# Substitutions in a minibinder against a winged helix regulator

The target was a winged helix family transcriptional regulator from Flavobacteriaceae, or possibly a single domain of it. Its binding site combined helices rich in lysine and arginine with loops bearing hydrophobic side chains.

Target sequence: MSNNNIYSNEVVFCNLKVDINKKKFFVDSKEVKLPKKEFKIIKLLISNPEKVFERKEIFDVVWGNDVIVGERTLDVHIRKLRKKIGGDYIRTIKGVGYALV

Starting minibinder, 83 residues: MTEKELYKYSKKQLAEMMIAKSEEMMIEFPEHKKNFKAFKEFGEDMMMNAGDHTQEDIDDIIDQMMFMQKQTKKAAKEKAARQ

The two are predicted to dock like this:
């Protein structure tokens, strides 16, 4: 497995890094600015690489329980996030959810 | 406003409209504040995502605006039913 950051502030996977306290995201040590929901999504996915996060779990963590925003909202944010980090990291598990691999 | 009418606006204009309308709905329907805040945040995210896929973004924003309109009508019916 990629080094899971033992500091409470940083999570690292391959060339991706999340700074939790500063709410910053890096690809190859260069900061990539992410809107709030994209940041929350990558923060969730990088917390447990290879885990398939189900759509409901992602919605609940990122938007909150019982928040109604339309089903395609998650897919829109994933599409935009993929463009910023490269398409190979985020895998779609059709009908189920998403994983960072 | 109809879906067809919304297609006359730029991505930036649509995002700004969504943010403003969401803020109005958060005030008018405080019991649904979390839902309307999520629509506001969608608009804010689109403002930050300048990019090559402007038409996809326009389609996505309009889809979300139409969904928000449905939620607004539902909230209004609930409020009217309560007296």
């Amino acid at each position: 497995m990629s080094n899971n950051n033992i500091y409470s502030n940083e999570v690292v996977f391959c060339n991706l890094k999340v700074d939790i306290n500063k709410k910053k995201f890096f690809v190859d040590s260069k900061e990539v600015k992410l809107p709030k929901k994209e940041f929350k999504i990558i923060k969730l996915l990088i917390s447990n690489p290879e885990k398939v996060f189900e759509r409901k779990e992602i919605f609940d963590v990122v938007w909150g329980n019982d928040v109604i925003v339309g089903e395609r909202t998650l897919d829109v944010h994933i599409r935009k996030l993929r463009k910023k980090i490269g398409g190979d990291y985020i895998r779609t598990i059709k009908g189920v959810g998403y994983a960072l691999v | 406003m109809t879906e067809k009418e919304l297609y006359k606006y730029s991505k930036k204009q649509l995002a700004e409209m969504m943010i403003a309308k969401s803020e109005e709905m958060m005030i008018e329907f405080p019991e649904h504040k979390k839902n309307f805040k999520a629509f506001k945040e969608f608009g804010e995210d689109m403002m930050m995502n300048a990019g090559d896929h402007t038409q996809e973004d326009i389609d996505d924003i309009i889809d979300q605006m139409m969904f928000m309109q449905k939620q607004t009508k539902k909230a209004a019916k609930e409020k009217a039913a309560r007296q």

All structures and binding effects described here were model predictions, and experiments might show something different.

The binder met the target through its third and fourth helices. Each trial altered the baseline, meaning the best design up to that point, and substitutions were carried forward only when they improved on it. Substitutions always refer to binder positions.

## Trial 1: E56Y

The prediction for E56Y was that binding fell sharply. In helix 4, E56 had rested against target R79 and formed a salt bridge with it. Tyrosine is bulkier and uncharged, so loss of that pairing was a likely cause. The variant could not be placed reliably on the target, leaving the ring's contacts unknown.

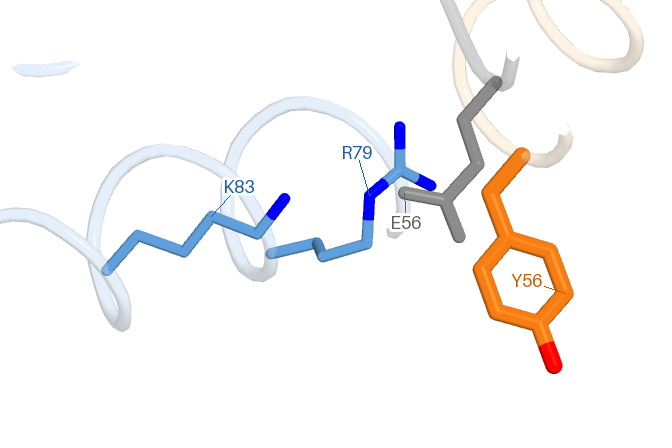
E56Y beside target R79 and K83, with the old side chain in gray, the new one in orange and target residues in blue. Dashes in these pictures mark polar contacts in a single prediction; the text goes by what most predictions agree on, which may be fewer bonds.

## Trial 2: F39Y+D45G

Modeling suggested that, with F39Y+D45G, the binder lost much of its affinity. In helix 3, F39 had packed against target V69, while D45 had touched target P35 and hydrogen-bonded to target H77. No dependable bound structure emerged. Tyrosine may have brought a hydroxyl into a hydrophobic contact, and glycine both removes a side chain and tends to destabilize helices. Either could have been responsible.

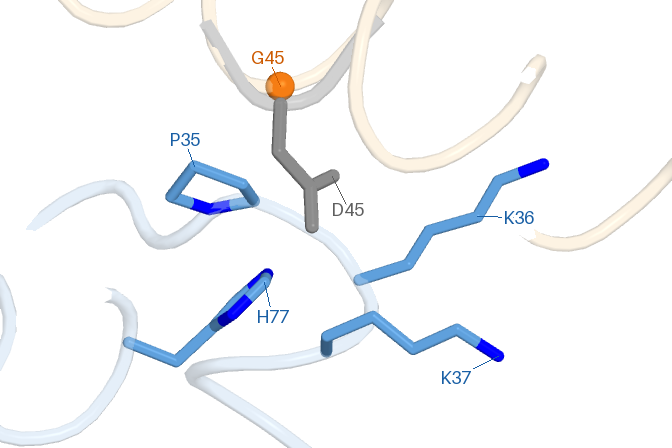
D45G, overlaid on the earlier design's pose, with target P35, K36, K37 and H77.

## Trial 3: D60Q

After D60Q, the modeled interface was plausibly less stable. D60, in helix 4, had lain against target V76 and formed a salt bridge with target R79. Glutamine can hydrogen-bond but offers no negative charge. Although the variant's binding geometry was uncertain, the result again suggested that this arginine favored acidic partners.

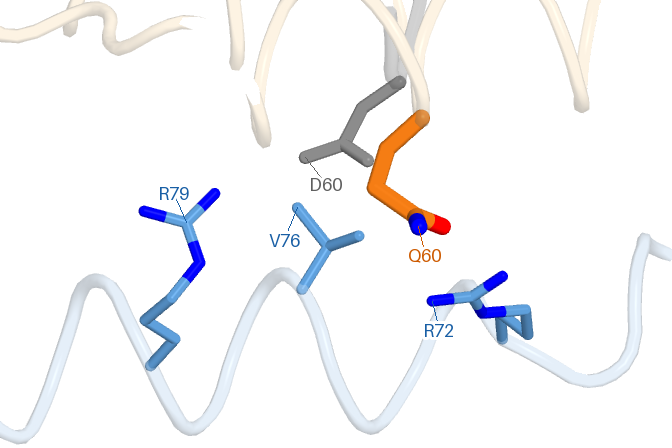
D60Q with target R72, V76 and R79.

## Trial 4: A38Y+F39W

A38Y+F39W probably impaired binding, according to the model. In helix 3, A38 had only grazed target W63, V67 and V69, and F39 had rested on that same V69. Enlarging two adjacent side chains may have crowded the target loop, although there was no trustworthy arrangement of the complex in which to check this.

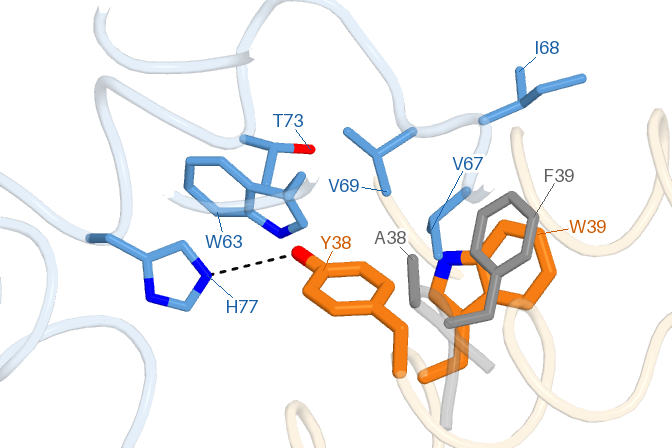
A38Y+F39W with target W63, V67, I68, V69, T73 and H77.

## Trial 5: N35A+D60W

The binder bearing N35A+D60W fell far short of the baseline in predicted binding. N35, in helix 3, had packed against target I68 and hydrogen-bonded to its backbone, a bond that alanine's side chain cannot make. Tryptophan likewise could not reproduce the salt bridge from binder D60 to target R79. Both losses may have mattered, but the variant's placement was too uncertain to assign new contacts.

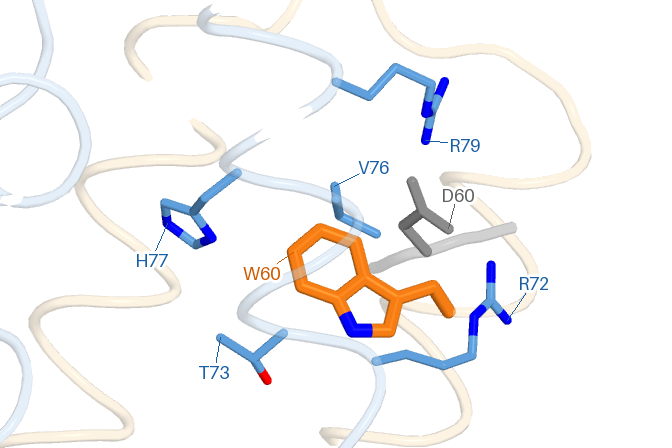
D60W with target R72, T73, V76, H77 and R79.

## Trial 6: E23K+M48F

The effect of E23K+M48F was to raise predicted affinity. Position 23, in helix 2, had no persistent target contact before or after. In helix 3, M48 had packed only against target P35, whereas F48 spread across target K33, L34 and P35. A broad ring suits the nonpolar surfaces of proline, leucine and the lysine stem, making this the likelier explanation, though neither substitution was tested alone. Both entered the baseline.

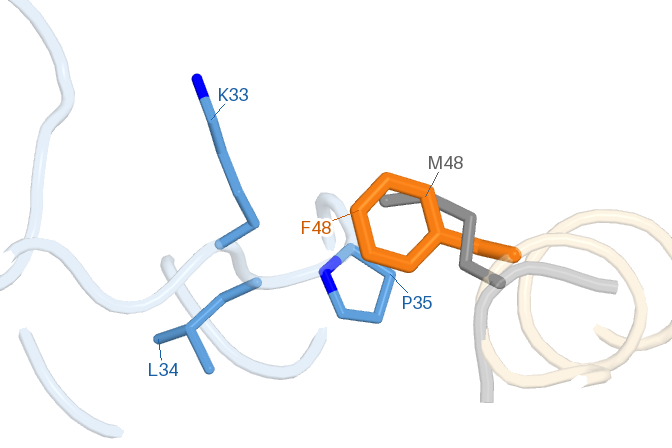
M48F with target K33, L34 and P35.

## Trial 7: M46D+F67D

For M46D+F67D, the prediction was weaker binding. M46, in helix 3, had packed against target K80, and F67, in helix 4, had covered target I68, V69 and G70. The aspartates merely brushed target K80 and G70, respectively, probably being too short and polar to replace that packing. Binder Q71 gained a hydrogen bond to the target I68 backbone, but binder Q64 lost its bond to the target V69 backbone, and binder E56 lost a salt bridge to target K83.

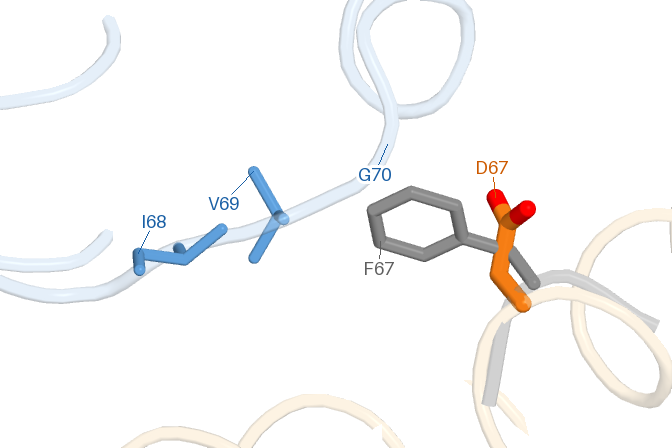
F67D with target I68, V69 and G70.

## Trial 8: N49D

Modeling indicated that the binder gained affinity upon N49D. In helix 3, N49 had hydrogen-bonded to target E38 and K84 while resting against target K80. Aspartate, nearly identical in shape, preserved the packing and formed salt bridges with both lysines. Their attraction apparently outweighed repulsion from nearby target E38. Because it was made alone, this substitution could be credited with the gain, and it was carried forward.

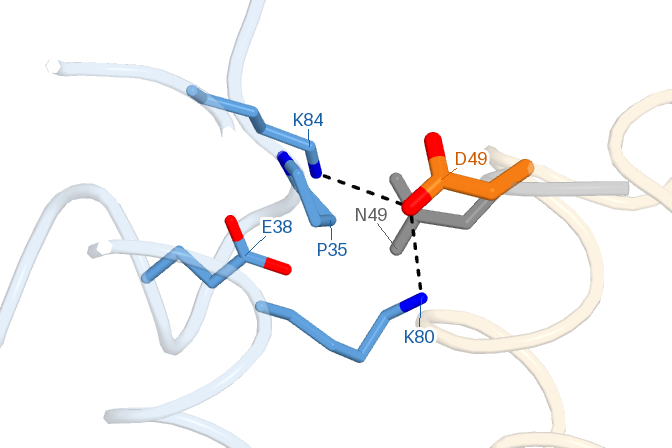
N49D with target P35, E38, K80 and K84.

## Trial 9: F48E

The computed interface after F48E was plausibly less stable. Where phenylalanine had covered target K33, L34 and P35, glutamate scarcely reached the proline. New packing between binder H53 and target K83 did not make up the difference. Even on this basic target, position 48 seemed to need nonpolar surface more than negative charge.

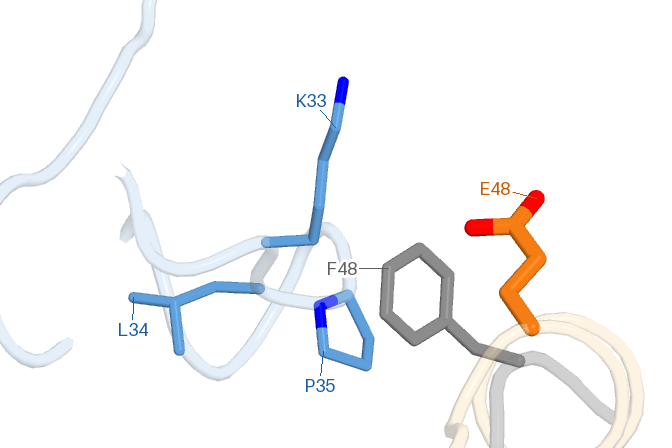
F48E with target K33, L34 and P35.

## Trial 10: D57N+Q71S

D57N+Q71S was predicted to impair binding severely. In helix 4, D57 had formed a salt bridge with target K80, whereas N57 only skimmed target R79. Farther along that helix, serine lost the faint contact of Q71 with target I68. Packing also disappeared between binder E41 and target K37, and between binder M46 and target K80. The missing charge at position 57 was the more plausible cause, though it was not isolated.

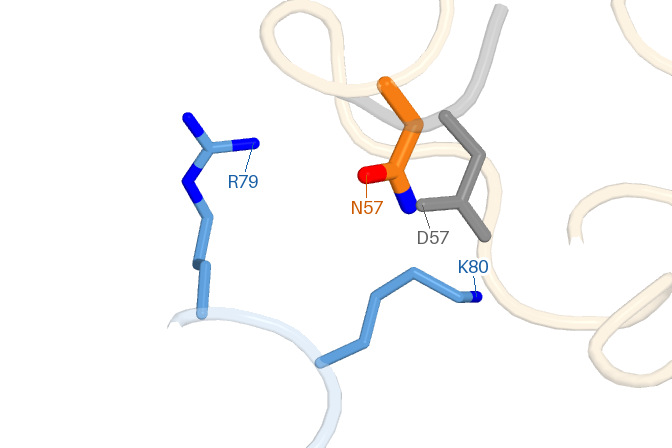
D57N with target R79 and K80.

## Trial 11: N35S+E56M+D57L+Q71M

The binder carrying N35S+E56M+D57L+Q71M greatly underperformed the baseline in the model. S35 preserved the packing and backbone hydrogen bond with target I68, and position 71 remained marginal. M56 still lay against target R79 but lacked the salt bridges of E56 to target R79 and K83, while L57 gave up the bridge to target K80. Binder Q64 also shifted its backbone hydrogen bond from target V69 to G70. The pattern suggested that hydrophobic contact was a poor replacement for charge pairing on helix 4.

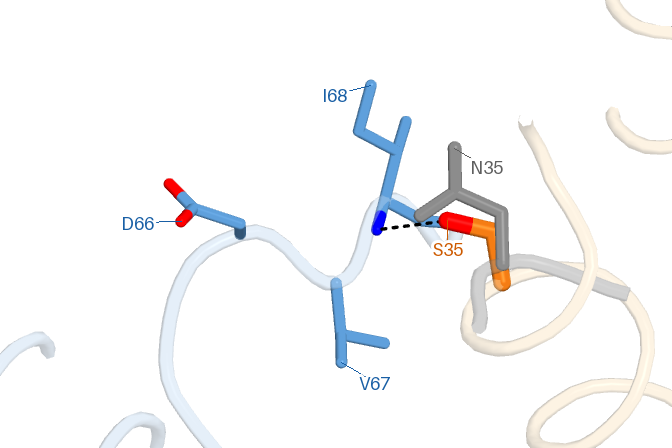
N35S with target D66, V67 and I68.

## Trial 12: G51K+H53E

What G51K+H53E did was raise the computed affinity. Both positions lay in the binder loop between helices 3 and 4, and neither made lasting contact with the target in the baseline or the variant. The contacts therefore did not explain the gain. Both substitutions joined the baseline.

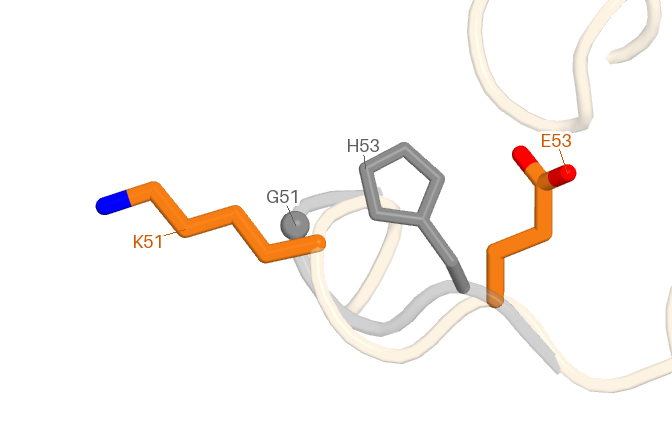
G51K+H53E in the binder, with no target residue near enough to be drawn.

## Trial 13: N35M+D49Y+D60F+Q64M

The forecast for N35M+D49Y+D60F+Q64M was a steep drop in binding. Y49 packed broadly and hydrogen-bonded to target E38 and K84, but the salt bridges to target K80 and K84 were gone. F60 lay against target T73 and V76, without the bridges to target R72 and R79.

Binder M35 moved from target I68 to D66, and binder M64 packed against target R72 and T73 in place of hydrogen bonds to target V69 and T73. Added packing apparently could not repay the loss of well-matched polar interactions, although the individual costs could not be separated.

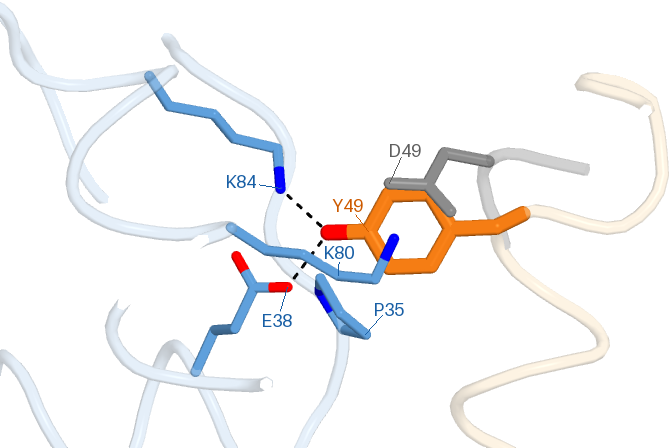
D49Y with target P35, E38, K80 and K84.

## Trial 14: K11Q+A15L+E28L+I62V

Modeling suggested that, with K11Q+A15L+E28L+I62V, the binder gained affinity. K11, in helix 2, had placed a positive charge near target K80, and glutamine removed it. Positions 15 and 28 in helix 2 and position 62 in helix 4 had no consistent target contact in either form.

Elsewhere, binder D45, M46 and D49 gained packing against target H77, V76 and K80, respectively, while that histidine lost its contact with binder F42 and its hydrogen bond to binder D45. Relief of repulsion was a reasonable explanation, but effects within the binder's fold could also have contributed. All four substitutions were retained.

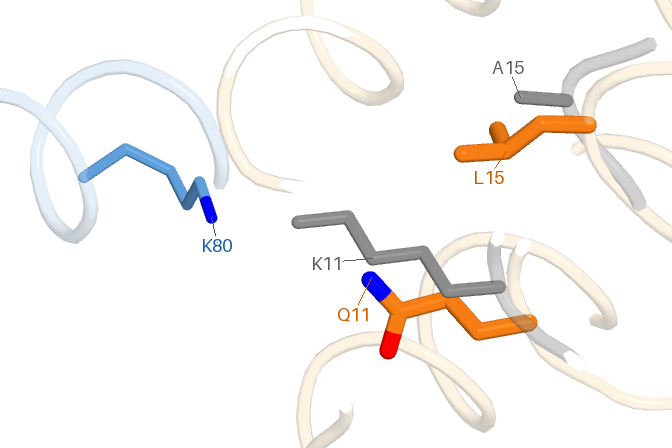
K11Q+A15L with target K80.

## Trial 15: F48D+D49Q

Following F48D+D49Q, the predicted interface was plausibly much less stable. D48 lost hold of target K33, L34 and P35. Q49 touched target P35 and hydrogen-bonded to target K84, but formed no salt bridges. Binder E41 and D45 also lost interactions with target K36 and K37, respectively. The net charge was unchanged, which suggested that the exact placement of the acid and the ring mattered.

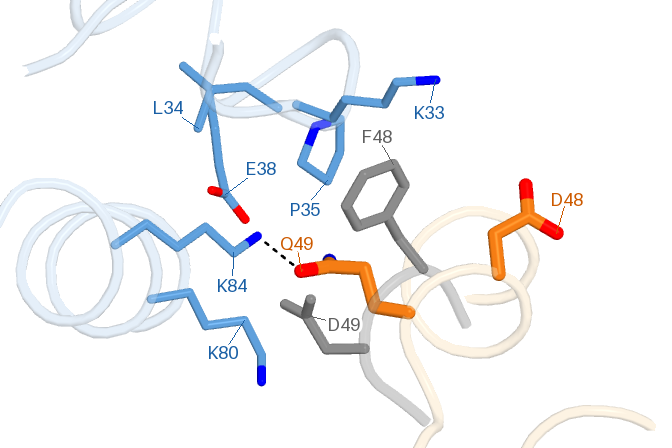
F48D+D49Q with target K33, L34, P35, E38, K80 and K84.

## Trial 16: F39Q+F42L

In the model, F39Q+F42L probably weakened binding a great deal. These helix 3 phenylalanines had covered target V69, T73 and V76. Q39 hardly reached target V69, and L42 kept target T73 but exchanged V76 for H77. Binder D45 regained its hydrogen bond to target H77, while binder E41 lost its salt bridge to target K36. Poorer burial of the two target valines offered a plausible explanation.

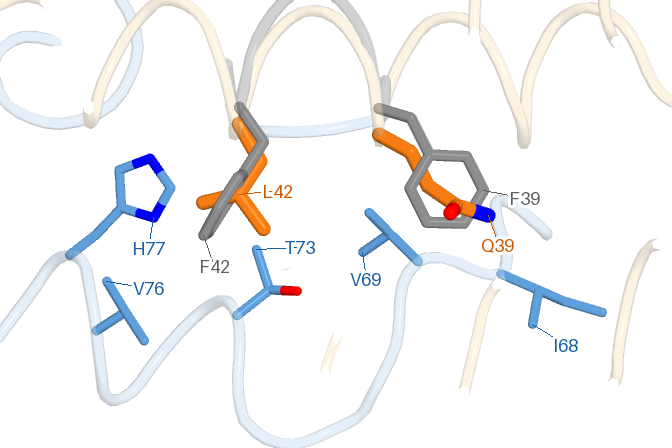
F39Q+F42L with target I68, V69, T73, V76 and H77.

## Trial 17: F48L+E56L+Q64K+F67Y

The binder with F48L+E56L+Q64K+F67Y trailed the baseline by a wide margin in predicted binding. The original residues had supplied aromatic packing on two target loops, a salt bridge to target R79, and hydrogen bonds to target V69 and T73. Removing an acid and adding a lysine opposite a basic surface may have been costly. Without a credible bound structure, however, no single substitution could be blamed.

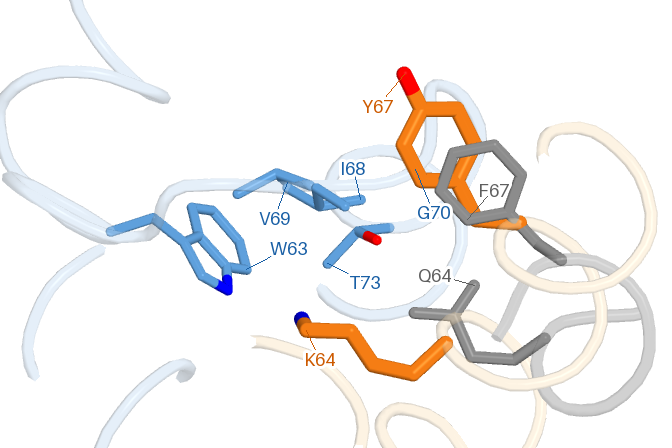
Q64K+F67Y with target W63, I68, V69, G70 and T73.

## Trial 18: A50E+F67L

The effect of A50E+F67L was to lower predicted affinity greatly. Position 50, in the binder loop, made no sustained target contact as either residue. L67 only grazed target G70, where F67 had covered target I68, V69 and G70. Together with trial 7, this suggested that the site needed the reach of an aromatic ring, although position 67 was never changed alone.

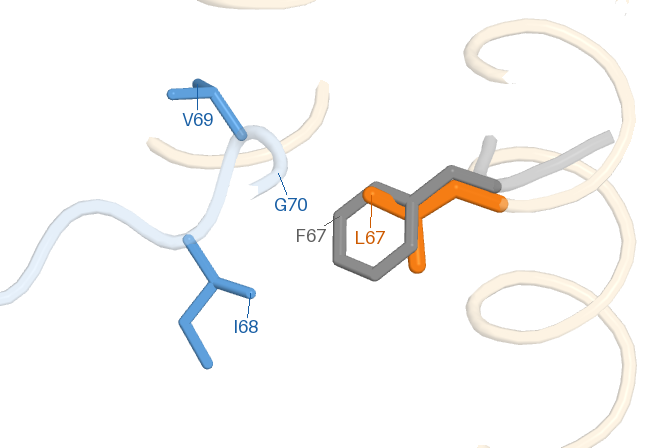
F67L with target I68, V69 and G70.

## The final design and the target's preferences

The best design was the baseline established in trial 14. It carried K11Q+A15L+E23K+E28L+M48F+N49D+G51K+H53E+I62V and was predicted to bind far better than the starting design, with a confidently modeled interface.

Final sequence: MTEKELYKYSQKQLLEMMIAKSKEMMILFPEHKKNFKAFKEFGEDMMFDAKDETQEDIDDIVDQMMFMQKQTKKAAKEKAARQ

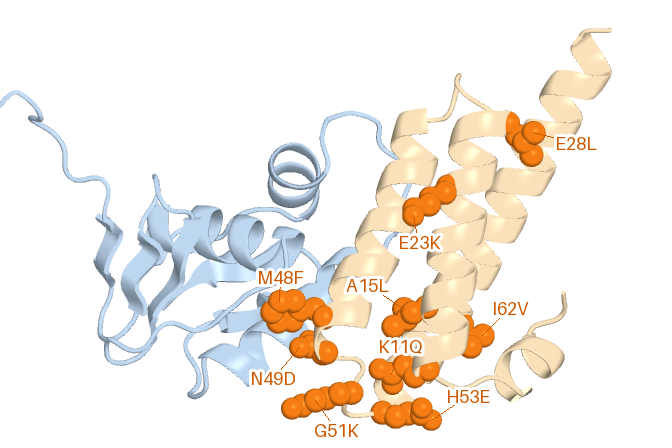
The final complex, with the target in pale blue, the binder in pale orange and side chains that differ from the start as orange spheres.

The predictions favored acidic side chains directly opposite the target's basic residues. On binder helix 3, E41 paired with target K36 and K37, and D49 with target K80 and K84. On helix 4, E56, D57, D60 and D63 together engaged target R72, R79 and K80. Single substitutions supported the acids at positions 49, 56 and 60 most directly.

Around these charges, the predictions favored phenylalanine on nonpolar patches: binder F48 on target K33 to P35, binder F39 and F67 on the target loop from I68 to G70, and binder F42 on target T73 and V76, with binder M46 packing alongside. Polar binder residues N35, D45 and Q64 supplied hydrogen bonds to the target backbone. Most of these preferences were inferred from combined substitutions and were correspondingly less certain.

The changes to avoid, by these predictions, were neutralizing the paired acids, replacing the interface phenylalanines with smaller or polar residues, enlarging binder positions 38 and 39 together and, more tentatively, leaving a positive charge near target K80.